# Recognition of a PIN domain by a helical minibinder

A surface that mixes hydrocarbon with charge poses a double problem: a partner must cover the nonpolar groups while compensating any polar groups it takes out of water. The target here, a PIN domain-containing protein from Zooshikellaceae, presents such a surface to a 73-residue minibinder.

Target sequence: MFGLDTNVLVRYIAQDDPKQSKIATELIETKLSDDVPGYITAIAVVEVFWVLKRSYKVEKENLIDILSKLLTTKKFVIENHREVWRALRVYQKGNGDFSDALIATLCLNNDCAAVYTFDKKACSVGMTRLDK

Starting binder: QRRADLRTARRNFKKGKGFAIWMRASLLSGDLTLSDFIELMEPEASDAQKERLRKVKTGSELVAWYYRFIESA

Modelled complex:
Amino acid sequence: MFGLDTNVLVRYIAQDDPKQSKIATELIETKLSDDVPGYITAIAVVEVFWVLKRSYKVEKENLIDILSKLLTTKKFVIENHREVWRALRVYQKGNGDFSDALIATLCLNNDCAAVYTFDKKACSVGMTRLDK
Amino acid sequence: QRRADLRTARRNFKKGKGFAIWMRASLLSGDLTLSDFIELMEPEASDAQKERLRKVKTGSELVAWYYRFIESA
Repeated sequence: MFGLDTNVLVRYIAQDDPKQSKIATELIETKLSDDVPGYITAIAVVEVFWVLKRSYKVEKENLIDILSKLLTTKKFVIENHREVWRALRVYQKGNGDFSDALIATLCLNNDCAAVYTFDKKACSVGMTRLDK
Repeated sequence: QRRADLRTARRNFKKGKGFAIWMRASLLSGDLTLSDFIELMEPEASDAQKERLRKVKTGSELVAWYYRFIESA
């Protein structure tokens, strides 16, 4: 099992760097399989989301679809896969950022009574505002 | 499922890099195939573009073809 960093994933799916996209493609398509999967941390999922949103200007509906396709890729093992799915659904319904939805989901899944924030938009994805 | 993805592809086909990323992700997950995308895009292509599209054998080649396609539009 091999770990996949954010930039390897982005180079693979965007195919916009002639050298690194080719190397990432070779890794993912020839070295990974259902028996030898790629491992992706929750942090890397958040970073991929951020890169696609900020650098590639991908719209919310398309971001949700792209992340869903990563989550259903058989040769990928996603850290906290269930919580990442739940965070994606929370993100879809709210006005907050995906990273805040995941923070809130992970905290609540660890028996936290509340998740505190200074960010007003994070309240729509399950956090509680401290400085209201 | 697959029909919903084909409708999404038809709607967004000309939307540039965001579609290319979505297309690559769809091939990776297996939700749509290389043939699905070739069949979608061929009617929109010029004769020269169609000839190059018919030689595409991989998802990487498909994305490269698509980037050239949207640059020529």

All structures are computed, and every verdict on binding comes from a prediction about the interface rather than a measurement.

At the outset, the binder's second helix lays Ile21, Trp22 and Leu28 against the target. Binder Asp5, Ser26 and Asp31 surround target Lys69, while the fifth helix meets target Ala14 and Gln15. Each mutant is compared with the parent sequence, meaning the best design so far.

## Phe37Leu and Ser60Ala

The binder bearing Phe37Leu and Ser60Ala is predicted to perform like the parent sequence, which is retained. Position 37, in the third helix, has no lasting contact with the target in either form. In the fifth helix, Ala60 gives up serine's hydrogen bond to target Gln15, suggesting that this bond is dispensable here.

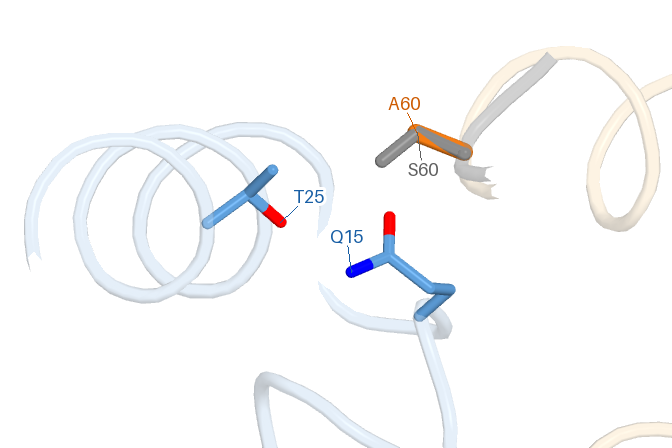
Ser60Ala beside target Gln15 and Thr25, with the old side chain gray, the new one orange and target residues blue. Dashes in these pictures mark polar contacts in a single prediction; the discussion ignores those that don't recur across predictions.

## Ser26Arg and Val63Asn

Incorporating Ser26Arg and Val63Asn is expected to reduce affinity sharply, and both are dropped. In the parent sequence, second-helix Ser26 hydrogen-bonds to target Lys69, and fifth-helix Val63 rests against target Gln15. The mutant cannot be placed reliably on the target. Repulsion between arginine and Lys69 is plausible, but neither replacement can be blamed alone.

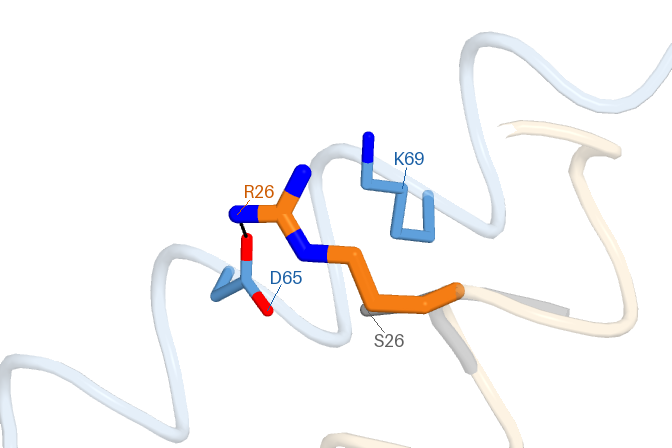
Ser26Arg with target Asp65 and Lys69.

## Leu28Phe

Once Leu28Phe is made, the modelled binder grips far more loosely, so leucine stays. Leu28 lies against target Tyr12, Thr73 and Phe76, and the ring additionally reaches target Ile13 and Leu70. Binder Trp22 gains a hydrogen bond to target Asp65, but binder Lys17 loses its salt bridge to target Asp16, and binder Ser26 its hydrogen bond to target Lys69. The extra bulk may disturb the seating of the helix.

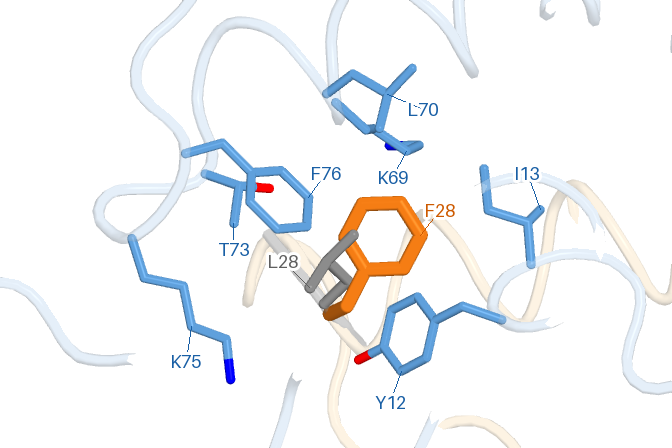
Leu28Phe among target Tyr12, Ile13, Leu70, Thr73 and Phe76.

## Tyr67Gly

Tyr67Gly leaves a much weaker predicted binder and is discarded. Tyr67, in the fifth helix, hydrogen-bonds to the backbone of target Ala14 and leans on target Gln15. Glycine does neither, and the links from binder Lys17 to target Asp16 and binder Ser60 to target Gln15 also break. The tyrosine appears to anchor this edge, although glycine may also destabilize the helix.

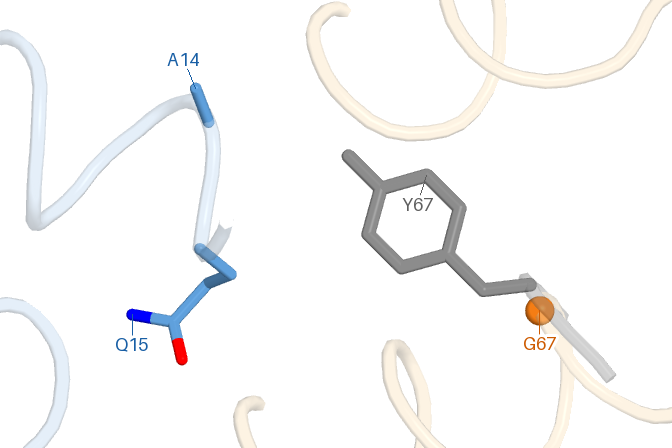
Tyr67Gly beside target Ala14 and Gln15.

## Asn12Leu

The predicted consequence of Asn12Leu for complex formation is a gain, and the replacement enters the parent sequence. Asn12, in the first helix, makes no persistent target contact, and leucine only grazes target Asn62. The contacts do not explain the gain; leucine's greater preference for helices may contribute.

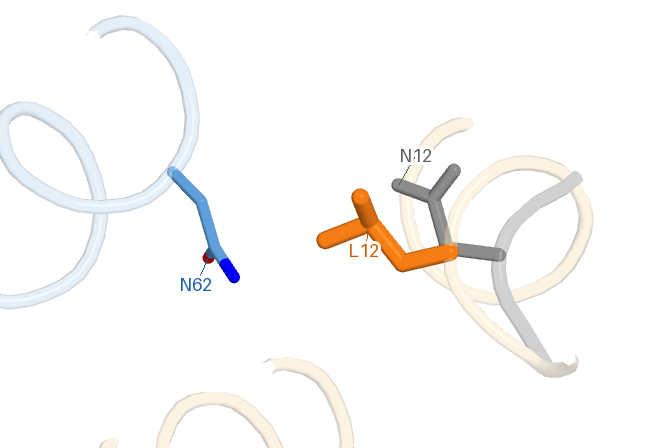
Asn12Leu near target Asn62.

## Ile21Val

The binder bearing Ile21Val falls far short of the parent sequence in predicted binding, so isoleucine remains. From the second helix, Ile21 fills a nonpolar patch formed by target Ile13, Ala14, Leu52, Tyr56 and Ile66. Valine, one carbon smaller, no longer reaches Tyr56, and binder Lys17 loses its salt bridge to target Asp16. The patch seems to require complete filling as well as nonpolar character.

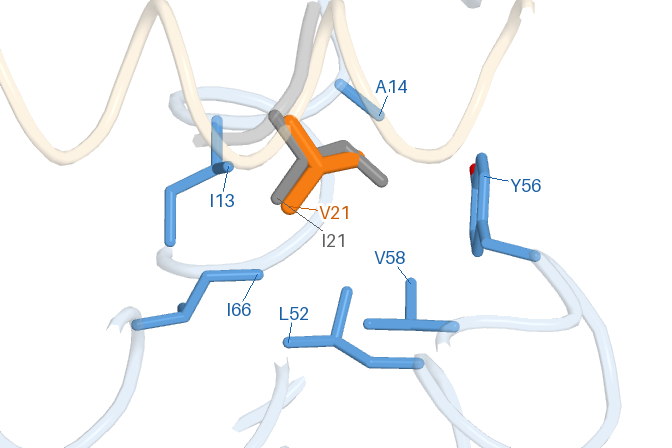
Ile21Val among target Ile13, Ala14, Leu52, Tyr56 and Ile66.

## Tyr67Arg

Incorporating Tyr67Arg lowers computed affinity, and tyrosine is kept. Arginine preserves the hydrogen bond to the backbone of target Ala14 and adds one to target Gln15. However, binder Lys17 parts from target Asp16 and Tyr56, and the backbone of binder Gly18 releases target Asn62. A flexible cation apparently cannot support the surrounding interface as the rigid ring does.

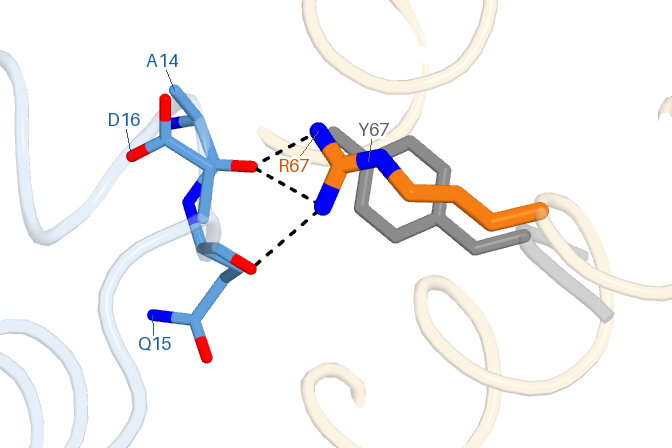
Tyr67Arg with target Ala14, Gln15 and Asp16.

## Lys17Arg

Once Lys17Arg is made, the binder is expected to grip about as tightly as before, and the parent sequence stands. At this second-helix position, arginine keeps lysine's contact with target Tyr56 but lacks its salt bridge to target Asp16. Loss of that bridge alone is therefore unlikely to explain the earlier setbacks.

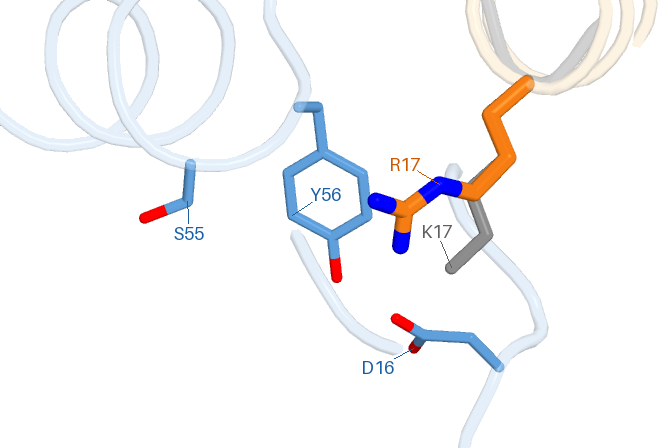
Lys17Arg beside target Asp16, Ser55 and Tyr56.

## Gly18Pro and Val63Ser

Gly18Pro and Val63Ser together yield a stronger predicted binder, and both are carried forward. Proline trades glycine's backbone hydrogen bond to target Asn62 for nonpolar contact with target Val58, while Ser63 touches target Gln15 as valine did. Binder Lys17 and Tyr67 settle against target Asp16, and binder Ala25 against target Ile66, although binder Trp22 leaves Asn62 and binder Ser60 loses its bond to Gln15. Proline may stiffen the beginning of the second helix, but the replacements' contributions cannot be separated.

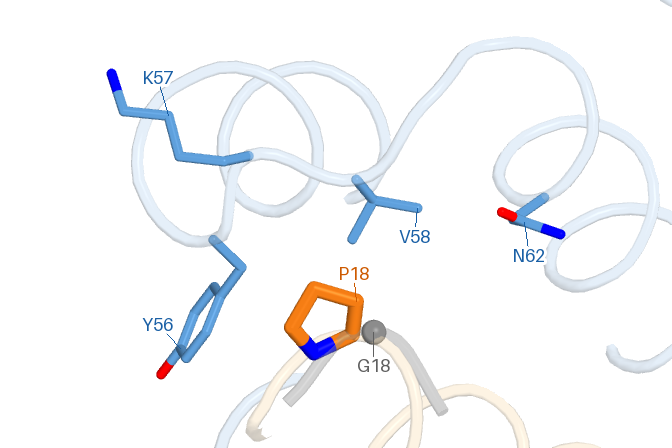
Gly18Pro with target Tyr56, Lys57, Val58 and Asn62.

## Ser60Thr

For Ser60Thr, the computed effect on complex formation is negligible, so serine stays. Ser60 now only brushes target Gln15 and Thr25. Threonine does likewise and also skims target Glu29, while binder Tyr67 slips off target Asp16. The added methyl group seems to find nothing useful to cover.

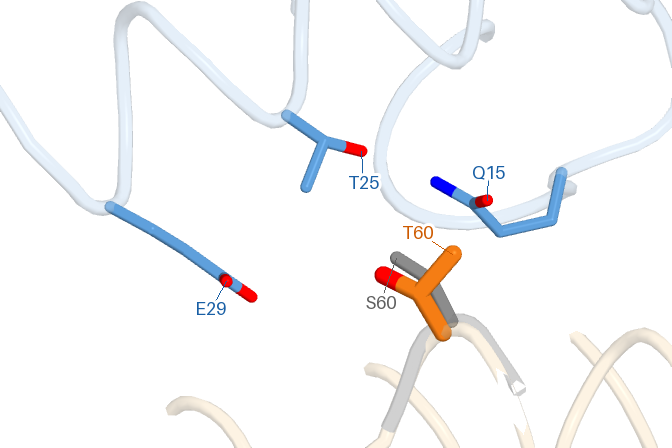
Ser60Thr near target Gln15, Thr25 and Glu29.

## Leu28Asn

The binder bearing Leu28Asn is predicted to underperform the parent sequence and is set aside. Asparagine touches and hydrogen-bonds to target Tyr12 but abandons target Thr73 and Phe76. Binder Arg24 also loses its hydrogen bonds to the target's Tyr12 backbone and Thr25. The new polar bond apparently does not repay the lost nonpolar contact.

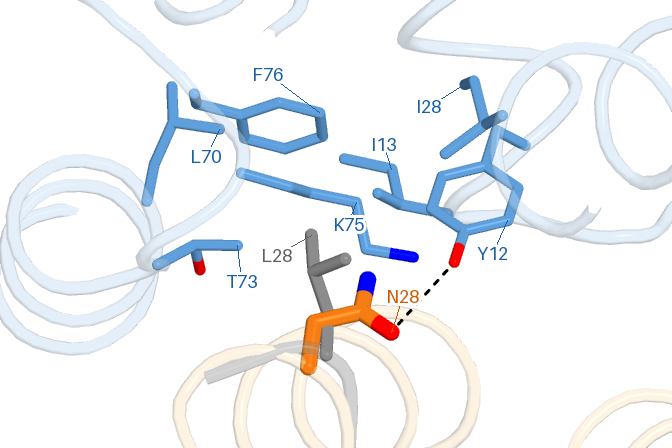
Leu28Asn among target Tyr12, Leu70, Thr73 and Phe76.

## Trp22Asp

Incorporating Trp22Asp greatly reduces predicted affinity, and tryptophan is retained. Its broad indole covers target Ile66 and Lys69, whereas aspartate finds no stable partner. The binder shifts on the target, its Asp5 and Asp31 losing their salt bridges to Lys69 and its Ala25 leaving Ile66. The ring probably holds the second helix where those interactions can form.

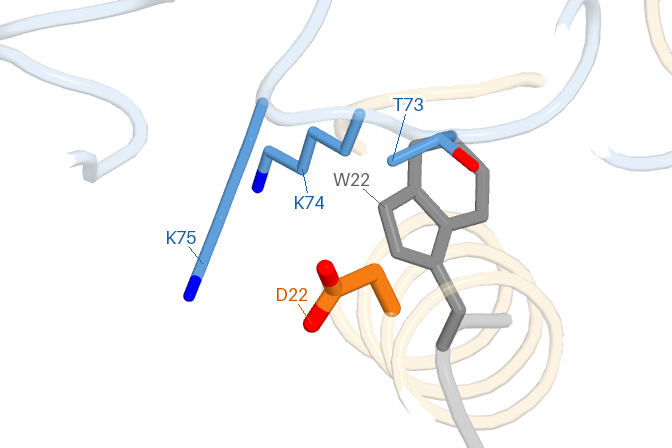
Trp22Asp, with the old binder superimposed on the new pose, near target Thr73, Lys74 and Lys75.

## Arg24Met

Arg24Met makes the design a stronger binder in the prediction and joins the parent sequence. In the second helix, Arg24 hydrogen-bonds to the target's Tyr12 backbone and Thr25 and forms a salt bridge with target Glu29. Methionine surrenders these but still lies against target Tyr12, Ile13 and Gln15. Binder Ser60 now hydrogen-bonds to Gln15 and Thr25, while binder Ala25 leaves target Ile66. Methionine plausibly supplies similar packing without the cost of stripping water from a charge.

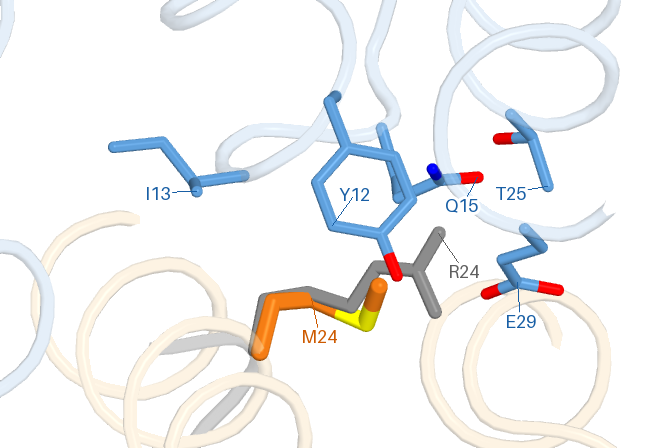
Arg24Met with target Tyr12, Ile13, Gln15, Thr25 and Glu29.

## Thr8Arg

Once Thr8Arg is made, the modelled grip is about the same, and the replacement is not adopted. Thr8, in the first helix, scarcely reaches target Asn62 and Asp65. Arginine hydrogen-bonds to the former and forms a salt bridge with the latter, while binder Ser60 loses its bond to target Thr25. Competition from water and the cost of ordering a long side chain may cancel the benefit.

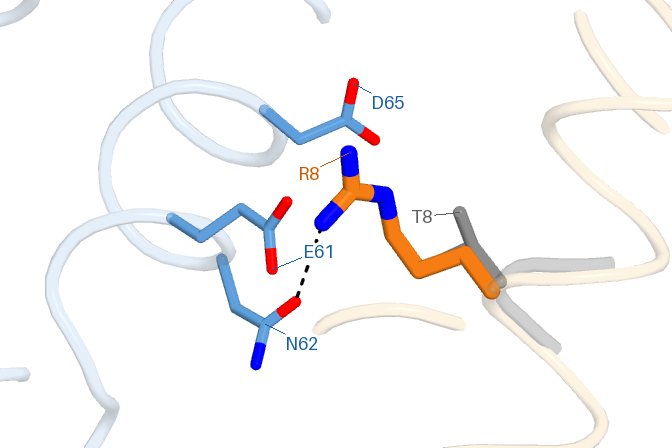
Thr8Arg beside target Glu61, Asn62 and Asp65.

## Leu28Tyr

The expected consequence of Leu28Tyr for complex formation is a loss, so leucine again stays. Like phenylalanine, tyrosine keeps leucine's contacts and adds target Ile13 and Leu70. Binder Ala25 regains target Ile66, but binder Pro18 lifts from target Val58. Both aromatic replacements thus disrupt contacts farther along the helix, which suggests that a ring is too bulky here.

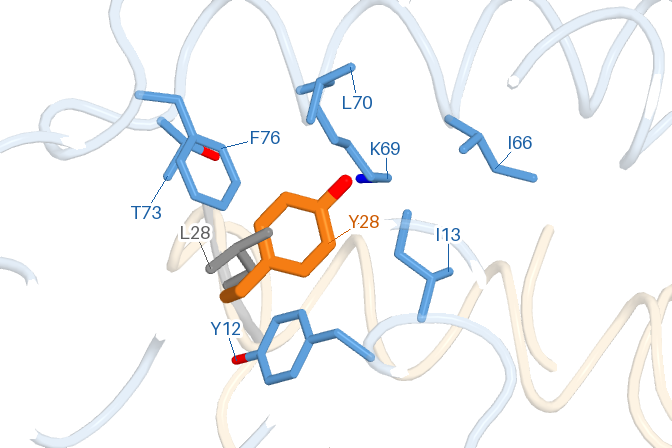
Leu28Tyr among target Tyr12, Ile13, Leu70, Thr73 and Phe76.

## Pro18Ile and Ile21Glu

The binder bearing Pro18Ile and Ile21Glu is predicted to fare far worse than the parent sequence, and neither is kept. Ile18 touches target Val58 and adds target Asn62, but Glu21 retains only target Ile13 from the nonpolar patch. Binder Lys17 loses target Asp16, and gains elsewhere, including a backbone hydrogen bond from binder Gly59 to target Glu29, do not compensate. A carboxylate facing hydrocarbon is the likelier cause, though this mutant does not isolate it.

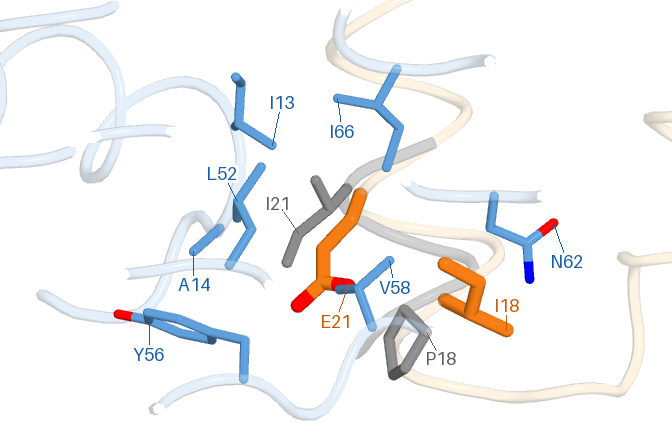
Pro18Ile and Ile21Glu with target Ile13, Ala14, Leu52, Tyr56, Val58, Asn62 and Ile66.

## The resulting design

The best design carries Asn12Leu, Gly18Pro, Arg24Met and Val63Ser. It is predicted to bind far better than the starting design, with a confidently modelled interface.

Final sequence: QRRADLRTARRLFKKGKPFAIWMMASLLSGDLTLSDFIELMEPEASDAQKERLRKVKTGSELSAWYYRFIESA

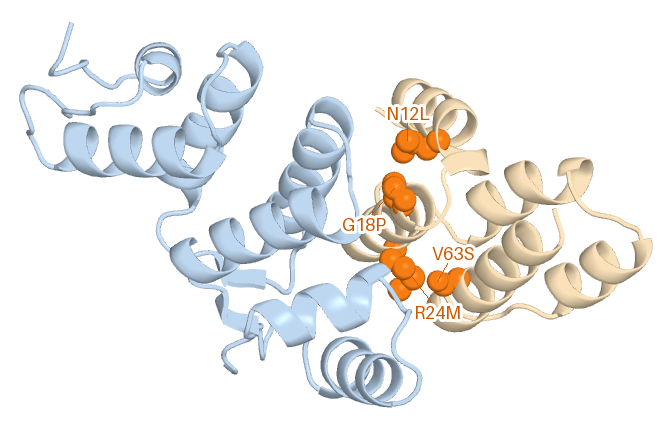
The whole final complex, with the target pale blue, the binder pale orange and side chains that differ from the start as orange spheres.

## What this target asks of a binder

The predictions favor a closely fitted nonpolar face on the binder's second helix. Isoleucine at 21 spans the patch from target Ile13 to Tyr56, tryptophan at 22 covers target Ile66 and Lys69, and methionine at 24 and leucine at 28 meet target Tyr12. Around this core, binder Tyr67 offers a ring and a hydrogen bond to the target backbone, while binder Asp5, Ser26 and Asp31 provide polar partners for target Lys69. Leucine at 12 is also favored, as is proline at 18 together with serine at 63.

The same predictions argue against shortening binder position 21, placing a ring or a small amide at 28, or exchanging the rings at 22 and 67 for small or charged residues. Glutamate at 21 and arginine at 26 are suspect, although each appears only alongside another replacement. Peripheral salt bridges from positions 8 and 17 seem to matter little. At this site, predicted affinity follows the fit of the core more closely than the abundance of contacts.